# Antibody Fv design against a Microbacteriaceae acylphosphatase

Target, acylphosphatase from Microbacteriaceae: MRFVRVIVRGRVQGVGFRWFARSMAQEHDVSGWVRNRPDGSVEAELCGTADAVDAVLAALRRGPAGAHVRTVESEDATGTPSAGFEIRPTD

Starting Fv, with heavy (HC) and light (LC) chains each numbered sequentially: VH: QVQLVQSGAEVKKPGASVKVSCKASGYTFLSDETNWVRQATGQGLEWMGWMFPDDGEKGYAQKFQGRVTMTRNTSISTAYMELSSLRSEDTAVYYCARTVSDDDGGINTPMAVWGQGTTVTVSS VL: QSVLTQPPSVSAAPGQKVTISCSGSSSNGLMRNRYWYQQLPGTAPKLLIYSNKNRLSGIPDRFSGSKSGTSATLGITGLQTGDEADYYCGTADFSLGARVVFGGGTKLTVL

A model of the two together, with the target as the first chain:
């Protein structure tokens, strides 16, 4: 199991990025969450097998049409993984 | 139990606007998107757009871009769809539909709960 | 443009099995999950299947879903007259912005 915290930067809000992230996570059986940040970035937490998490990270680097992803930064995370994948309110 | 209750039927003339409401109960309003879908008599489902109620982020089908506006009032858990410059081809039943998350937030079922529909008739 | 293609109609006798196909045309749709909705006459659509194969709670196990590549299938066994409805597949599509795509619908007649 791999557990990562992710920050996505670029033109990534207002383009359905949270919905895209949830869809990719569900398709790869990755649990966690995604939210918009006030600074314009998208923050996520991803938990799953190493291959599944890598697939979702690759998808986040591409983004949905209308997005322009400049960076995807990830780091190992700690804590209790949530079941499934949640969209959280902007914070 | 999640429920969506829509506003009542509307009769409009060409060129007018209509605003349909969709009031949610039984779940957290802010975190899951609302979709709007319409259906003309004897036709299939036509997706119009989505909206996240937390910050109002939205996307519209290109066919409706410029004529549709989706908004919300979070204090009363209500989403709105307004369609302007109505034509006879806009005569349809308009539905709101919500993605629903389970109690833990992790299992999401897309457009799992639908409102009862709002019939909009556009006649000259 | 993403398109989901369904047969316009299918029919079979009570107790028999039918399948309803849902074929995608978008190159980015190979990995996209499919949903299936039942619409009984005069009612709102009702979710049957999400994520290709998962039945919503309360849906009988005679309804099943599967996906292979860009094609998905809804199977209904032990047909009952109450299954007579329109059936829609749906998916998310992110190639033209985030959007939902529905198939054209399949009218099931139980004869």
């Amino acid at each position: 199991m791999r557990f990562v915290r992710v920050i996505v930067r670029g033109r990534v809000q207002g383009v359905g990025f949270r919905w895209f992230a949830r869809s990719m996570a569900q398709e790869h059986d990755v649990s966690g969450w995604v939210r918009n940040r006030p600074d314009g970035s998208v923050e996520a937490e991803l938990c799953g097998t190493a291959d599944a998490v890598d697939a979702v990270l690759a998808a986040l680097r591409r983004g949905p049409a209308g997005a322009h992803v400049r960076t995807v930064e990830s780091e190992d995370a700690t804590g209790t993984p949530s079941a499934g994948f949640e969209i959280r309110p902007t914070d | 139990q999640v429920q969506l209750v829509q506003s009542g039927a509307e009769v409009k003339k060409p060129g007018a606007s209509v605003k349909v409401s969709c009031k949610a109960s039984g779940y957290t309003f802010l975190s899951d998107e609302t979709n709007w879908v319409r259906q003309a008599t004897g036709q299939g489902l036509e997706w119009m757009g989505w909206m996240f109620p937390d910050d109002g982020e939205k996307g519209y089908a290109q066919k409706f871009q410029g004529r549709v506006t989706m908004t919300r009032n979070t204090s009363i858990s209500t989403a709105y769809m307004e369609l302007s410059s109505l034509r006879s081809e806009d005569t349809a039943v308009y539905y709101c539909a919500r993605t629903v998350s389970d109690d833990d937030g992790g299992i999401n079922t897309p457009m799992a709960v639908w409102g009862q529909g709002t019939t909009v008739t556009v006649s000259s | 443009q993403s398109v989901l293609t369904q047969p316009p109609s299918v029919s079979a006798a009570p107790g028999q099995k039918v399948t309803i196909s849902c074929s995608g045309s978008s190159s980015n749709g190979l990995m996209r999950n499919r949903y299936w909705y039942q619409q009984l006459p005069g009612t709102a659509p009702k979710l049957l299947i999400y994520s290709n194969k998962n039945r919503l709670s309360g849906i009988p196990d005679r309804f099943s879903g599967s996906k292979s590549g860009t094609s998905a299938t809804l199977g209904i066994t032990g047909l009952q007259t109450g299954d007579e409805a329109d059936y829609y597949c749906g998916t998310a599509d992110f190639s033209l912005g985030a959007r939902v795509v529905f198939g054209g619908g399949t009218k099931l007649t139980v004869l």

Nothing here is measured: the structures and the effects on binding are a prediction model's guesses, though presumably reasonable ones.

## LC R32S

LC R32 lies against target M24 and forms a salt bridge with target E27. The serine mutant is predicted to bind more tightly and becomes the parent. LC S32 hydrogen-bonds to E27, LC N33 shifts its hydrogen bond to the target S23 backbone, and HC P110 meets target R22. A shorter side chain may let the loop settle better against this helix.

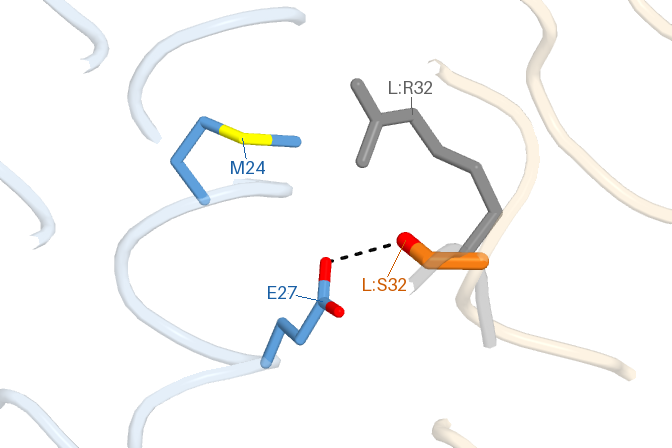
LC R32S beside target M24 and E27, with the old side chain gray, the new one orange and target residues blue. Dashes in these pictures mark polar contacts in a single prediction; the text counts only contacts that most of the models share.

## HC N108L and LC S32R

HC N108 hydrogen-bonds to target R22 and Q26 and touches E86, while LC S32 bonds to target E27. Predicted affinity falls sharply, and the parent stays. The mutant cannot be placed reliably on the target, so contacts offer no explanation. Undoing the serine probably contributes, but the leucine's share is unknown.

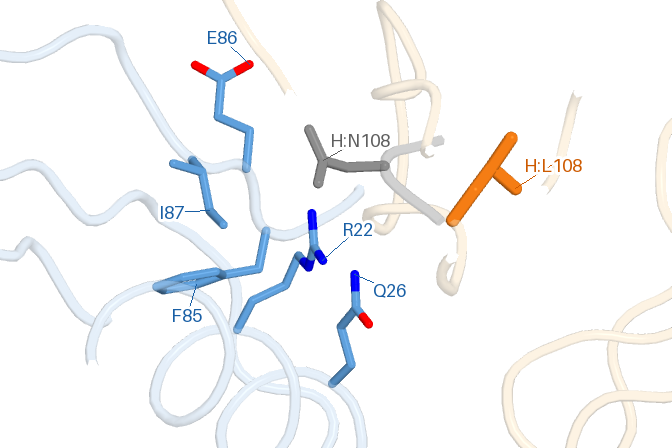
HC N108L, overlaid on the parent's pose, with target R22, Q26 and E86.

## LC N33R

LC N33 bonds to the backbone of target S23 and rests against E27. With arginine here, the Fv is expected to be a weaker binder. LC R33 bonds to target Q26 and E27 instead, while HC N35 loses target W19 and HC D54 loses a bond to target T90. Fitting the longer side chain may disturb the heavy chain's seating.

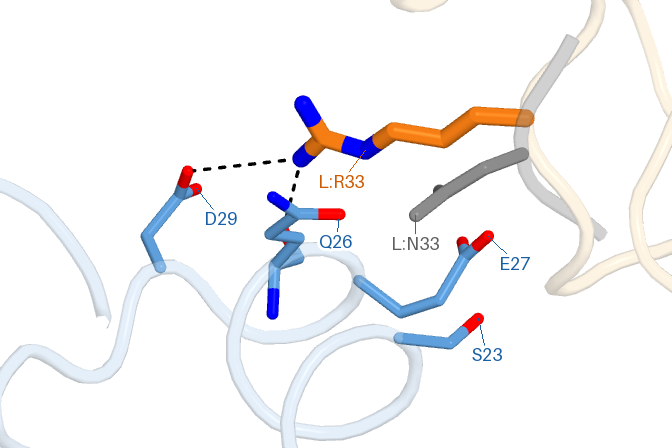
LC N33R with target S23, Q26, E27 and D29.

## HC S101Y

HC S101, in CDR-H3, has no lasting contact with the target. Tyrosine is predicted to be very harmful. The ring lies along target G84, F85 and E86, and HC D32 pairs with target R22, but HC S31 lets go of target I87 and R88. The added bulk seems to displace CDR-H1 from this strand.

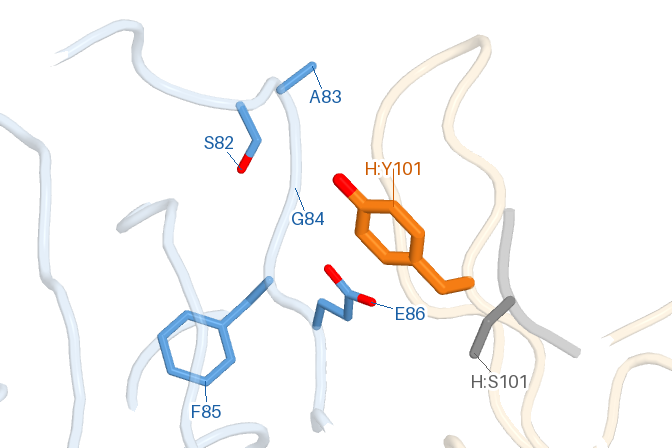
HC S101Y with the target stretch from S82 to E86.

## HC N108Y

HC N108 bonds to target R22 through its side chain and to Q26 through its backbone, and also touches target E86. This mutant is predicted to bind much more weakly. The tyrosine leans on R22 and Q26 and keeps the backbone bond, but loses the R22 bond and the E86 contact. A large ring probably fits this spot poorly.

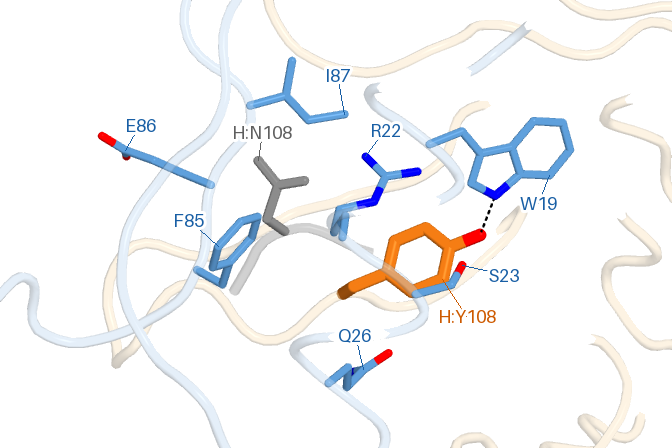
HC N108Y among target R22, Q26, F85 and E86.

## HC S31T and LC A98P

HC S31 bonds to the target I87 backbone and touches I87, R88 and P89. LC A98 only grazes target V15 and G16. Predicted affinity rises, and both changes pass into the new parent.

HC T31 keeps the I87 bond, while LC P98 nestles against target V15, G16, W19 and P64. Proline plausibly fills a nonpolar patch and stiffens CDR-L3, and threonine may steady the strand contact, but neither change is tested alone.

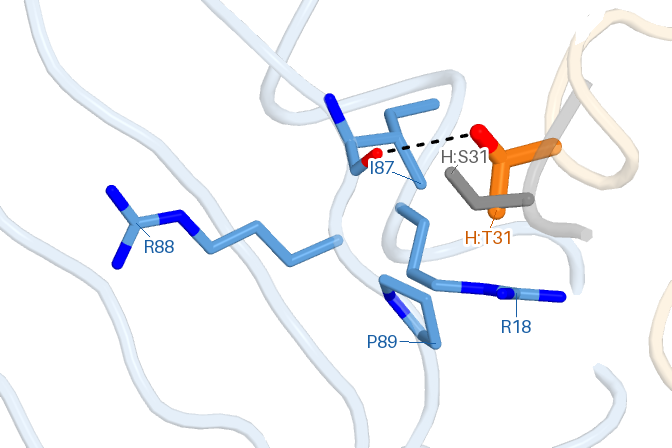
HC S31T with target R18, I87, R88 and P89.

## HC S101Y and HC N108P

In this parent, HC S101 has no regular partner and HC N108 hydrogen-bonds to target Q26. The double mutant is expected to be a far weaker binder. HC P108 rests on target R22 and bonds to Q26 through its backbone. HC Y101 touches target E86 and bonds to the I87 backbone, which HC T31 releases. The resemblance to HC S101Y alone points to the tyrosine.

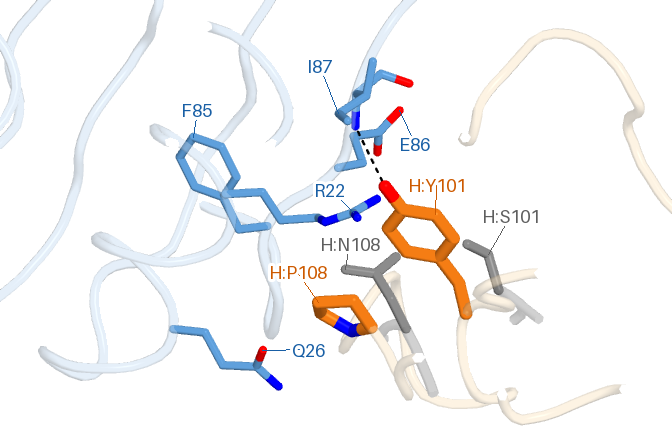
HC N108P and HC S101Y with target R22, Q26, E86 and I87.

## HC E57Y

HC E57 touches target G14, hydrogen-bonds to the backbone of V15 and G16, and forms a salt bridge with R18. With tyrosine, predicted affinity drops steeply, and no dependable bound arrangement emerges. A carboxylate suits backbone amides flanked by an arginine, and a neutral ring probably cannot stand in for it.

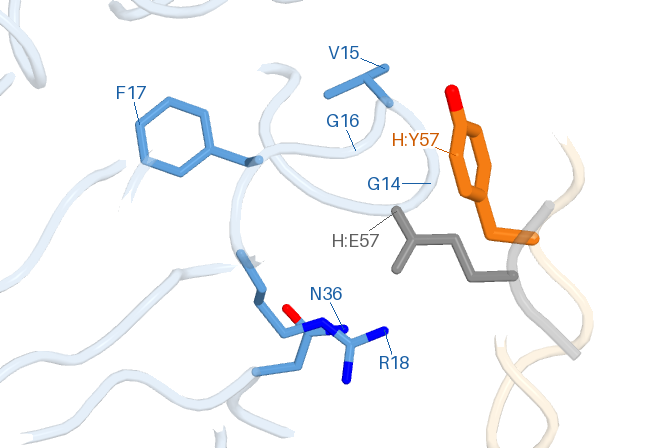
HC E57Y with target G14 through R18 and N36.

## HC T99D

HC T99 makes no consistent target contact. Aspartate is predicted to be harmless but no real help, so it is not kept. It forms a salt bridge with target R22, while HC N108 loses its bond to target Q26. Since HC E33 already pairs with R22, another acid may hardly repay the cost of shedding its water.

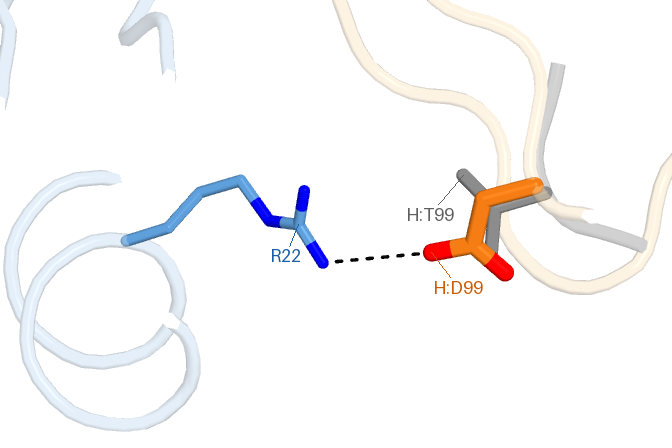
HC T99D with target R22.

## HC D104R

HC D104 only brushes target E86. Reversing its charge leaves predicted affinity about level, and the parent stays. The arginine is just as loosely engaged with E86, which suggests that this position mostly faces solvent.

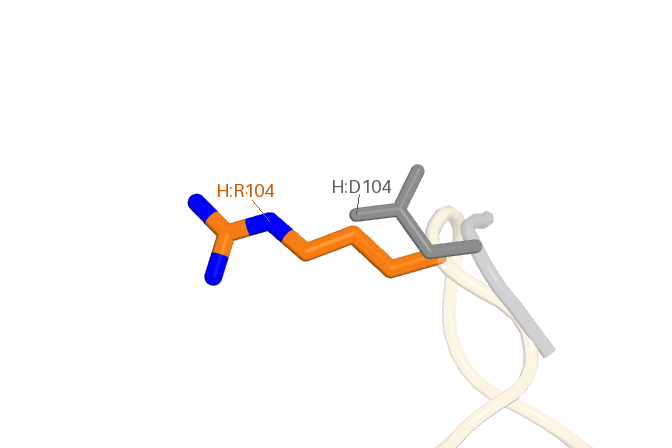
HC D104R, with no target residue near enough to draw.

## LC M31R and LC N33R

LC M31 skims target E27, while LC N33 rests against it and bonds to it through the binder's backbone. Together, the arginines are predicted to be harmful. LC R31 stays peripheral, and LC R33 adds a bond to the target Q26 backbone and a salt bridge with target D29. These gains do not explain the result, though it agrees with LC N33R alone.

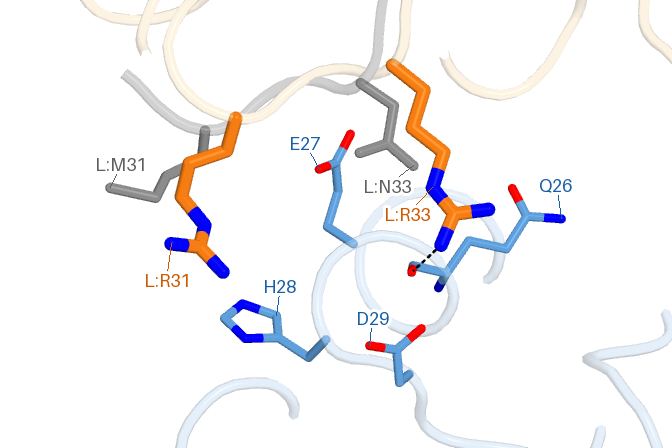
LC N33R and LC M31R with target Q26 through D29.

## HC T31S and LC L56P

HC T31 bonds to the target I87 backbone and touches I87 and P89, whereas LC L56 has no stable target contact. The mutant is predicted to bind more weakly. HC S31 retains only faint contact with those residues, and LC P56 gains none. This suggests that threonine holds the strand better, although an indirect cost from the proline remains possible.

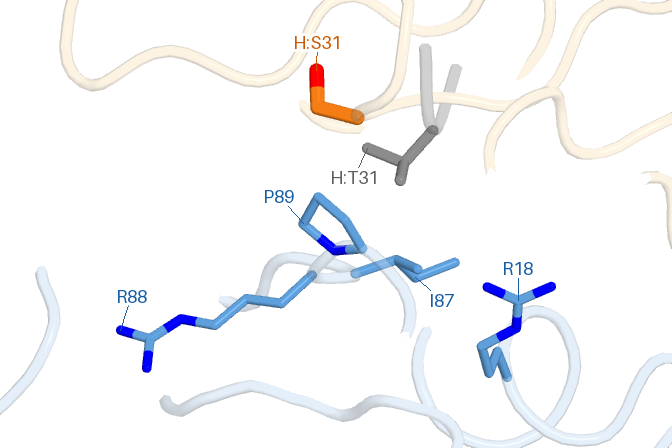
HC T31S with target R18, I87, R88 and P89.

## HC D103Y and HC N108P

HC D103 has no regular target partner, and HC N108 bonds to target Q26. This mutant is expected to bind about as well as the parent, which is retained. HC Y103 remains unengaged, and HC P108 again meets target R22 and makes a backbone bond to Q26. Proline thus appears tolerable, further implicating HC S101Y in the earlier pairing.

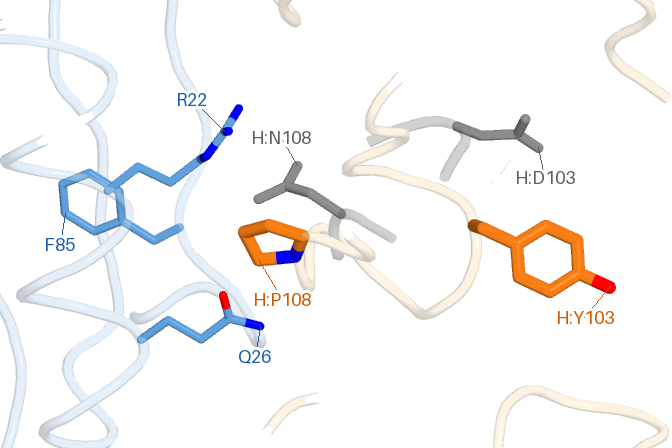
HC N108P and HC D103Y with target R22, Q26 and F85.

## LC R99V and LC V100I

LC R99 has a glancing contact with target W19, and LC V100 sits against the same residue. Predicted affinity falls when both are changed. LC V99 loses touch with the target, while LC I100 still meets W19. The contacts give no clear cause, though a subtle change in the shape of CDR-L3 is possible.

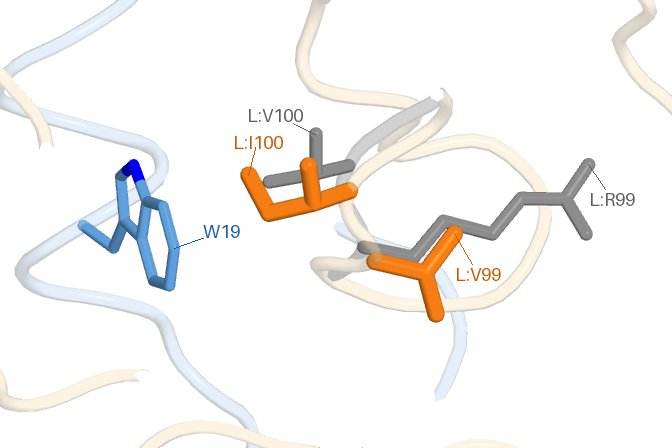
LC V100I and LC R99V with target W19.

## HC E57R and HC G106D

HC E57 holds the target's G14 to G16 loop and R18, and HC G106 bonds backbone to backbone with target F85. The pair of changes is predicted to be severely harmful, and the Fv has no reliable placement. Arginine would bring positive charge next to R18, and aspartate may restrict a backbone shape that glycine allows. Given HC E57Y, losing the glutamate could be enough by itself.

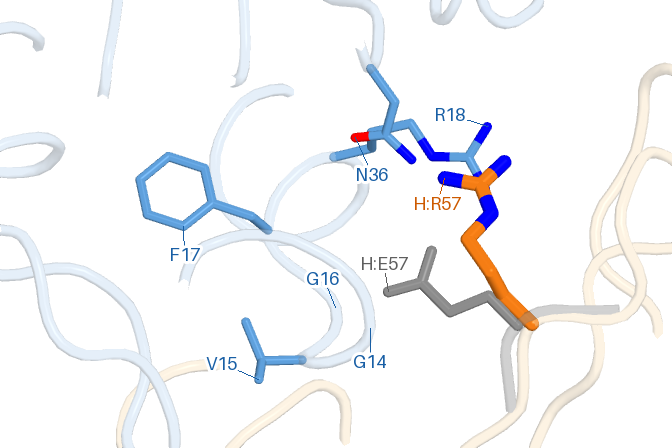
HC E57R, overlaid on the parent's pose, with target G14 through R18 and N36.

## HC E33P and LC G97S

HC E33 forms a salt bridge with target R22, and LC G97 just reaches target A65. The mutant is expected to be a much weaker binder. HC P33 scarcely meets R22, which pairs with HC D32 instead, and LC S97 has no lasting contact. The bonds from HC T31, G106 and N108 to the target also disappear. Proline probably both removes a useful charge and distorts CDR-H1, though its effect is not isolated.

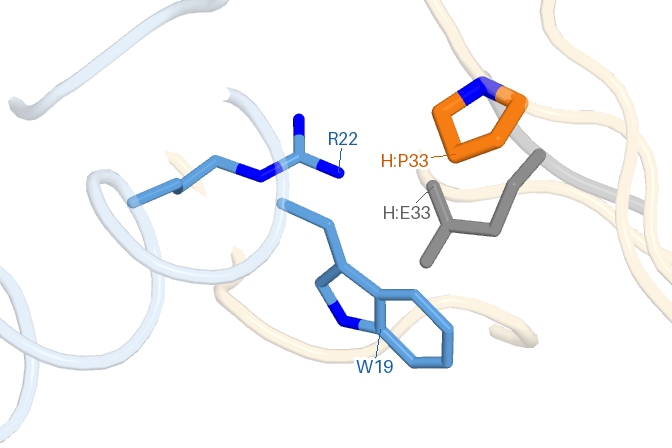
HC E33P with target W19 and R22.

## HC G105L

HC G105 lightly contacts target F85 and E86. Leucine makes little difference to predicted affinity and is not carried forward. It touches target A83 and forms backbone bonds with A83 and G84, while LC P98 loses target V15. The gains at this loop may be offset by the cost of ordering it.

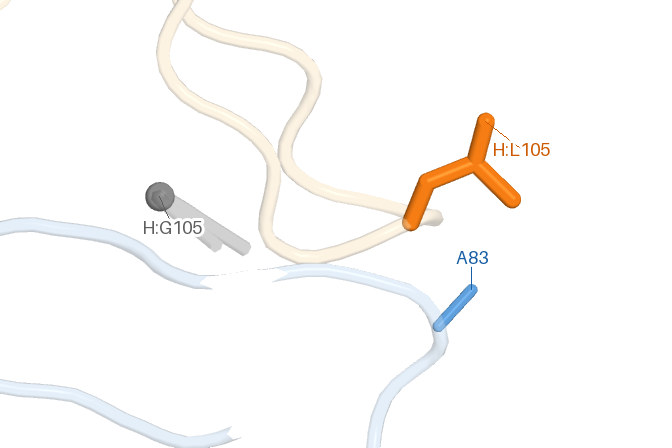
HC G105L with target A83, the parent overlaid on the mutant's pose.

## HC T31L and LC F94W

HC T31 bonds to the target I87 backbone. LC F94 sits among target W19, F20, S23, M24 and P64 and shares a backbone bond with A65. With both enlarged, the Fv is predicted to bind far more weakly. LC W94 keeps the same partners, but HC L31 touches only target P89, HC G106 loses its bond to target F85, and LC A92 leaves W19. Leucine may unseat the strand contacts, or tryptophan may crowd its site, and the two cannot be separated here.

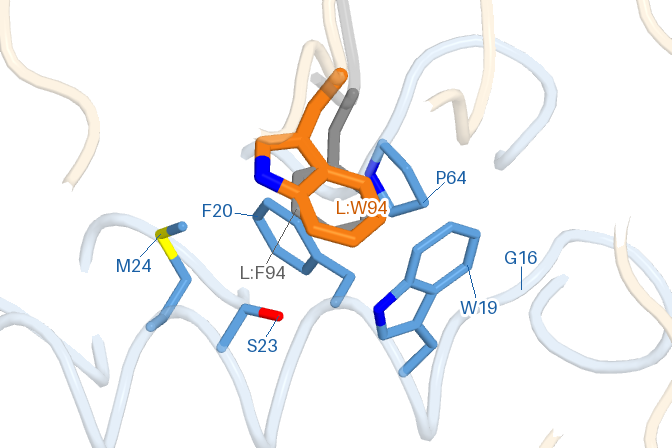
LC F94W with target W19, F20, S23, M24 and P64.

## The design with LC R32S, HC S31T and LC A98P

The best design carries these three changes and is predicted to bind far more tightly than the starting Fv, with a confidently modelled interface.

Its sequence: VH: QVQLVQSGAEVKKPGASVKVSCKASGYTFLTDETNWVRQATGQGLEWMGWMFPDDGEKGYAQKFQGRVTMTRNTSISTAYMELSSLRSEDTAVYYCARTVSDDDGGINTPMAVWGQGTTVTVSS VL: QSVLTQPPSVSAAPGQKVTISCSGSSSNGLMSNRYWYQQLPGTAPKLLIYSNKNRLSGIPDRFSGSKSGTSATLGITGLQTGDEADYYCGTADFSLGPRVVFGGGTKLTVL

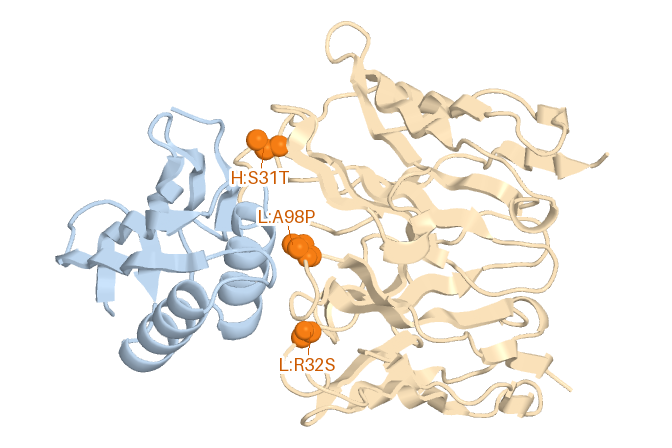
The whole final complex, with the target pale blue, the binder pale orange and side chains that differ from the start as orange spheres.

## What this target wants from a binder

The predictions favor acids facing the target's arginines. HC D54, D55 and E57 surround target R18, and HC E33 pairs with target R22. The evidence is clearest for HC E57, which also bonds to the backbone of target V15 and G16.

They also favor nonpolar cover around target W19, supplied by aromatic HC W50, HC F52 and LC F94 and by compact LC A92, P98 and V100. Along the target's F85 to P89 segment, backbone hydrogen bonds appear to matter, with threonine at HC 31 reaching target I87 and glycine at HC 106 pairing with target F85. Near target Q26 and E27, modest polar side chains do well: serine at LC 32 and asparagine at LC 33 and HC 108, where proline also seems acceptable.

The predictions argue against tyrosine at HC 57, 101 or 108, arginine at LC 32 or 33, and changes that pull CDR-H1 off target I87. Added contacts at HC 99 and 105 bring no predicted gain, so a new contact is best judged together with what it displaces.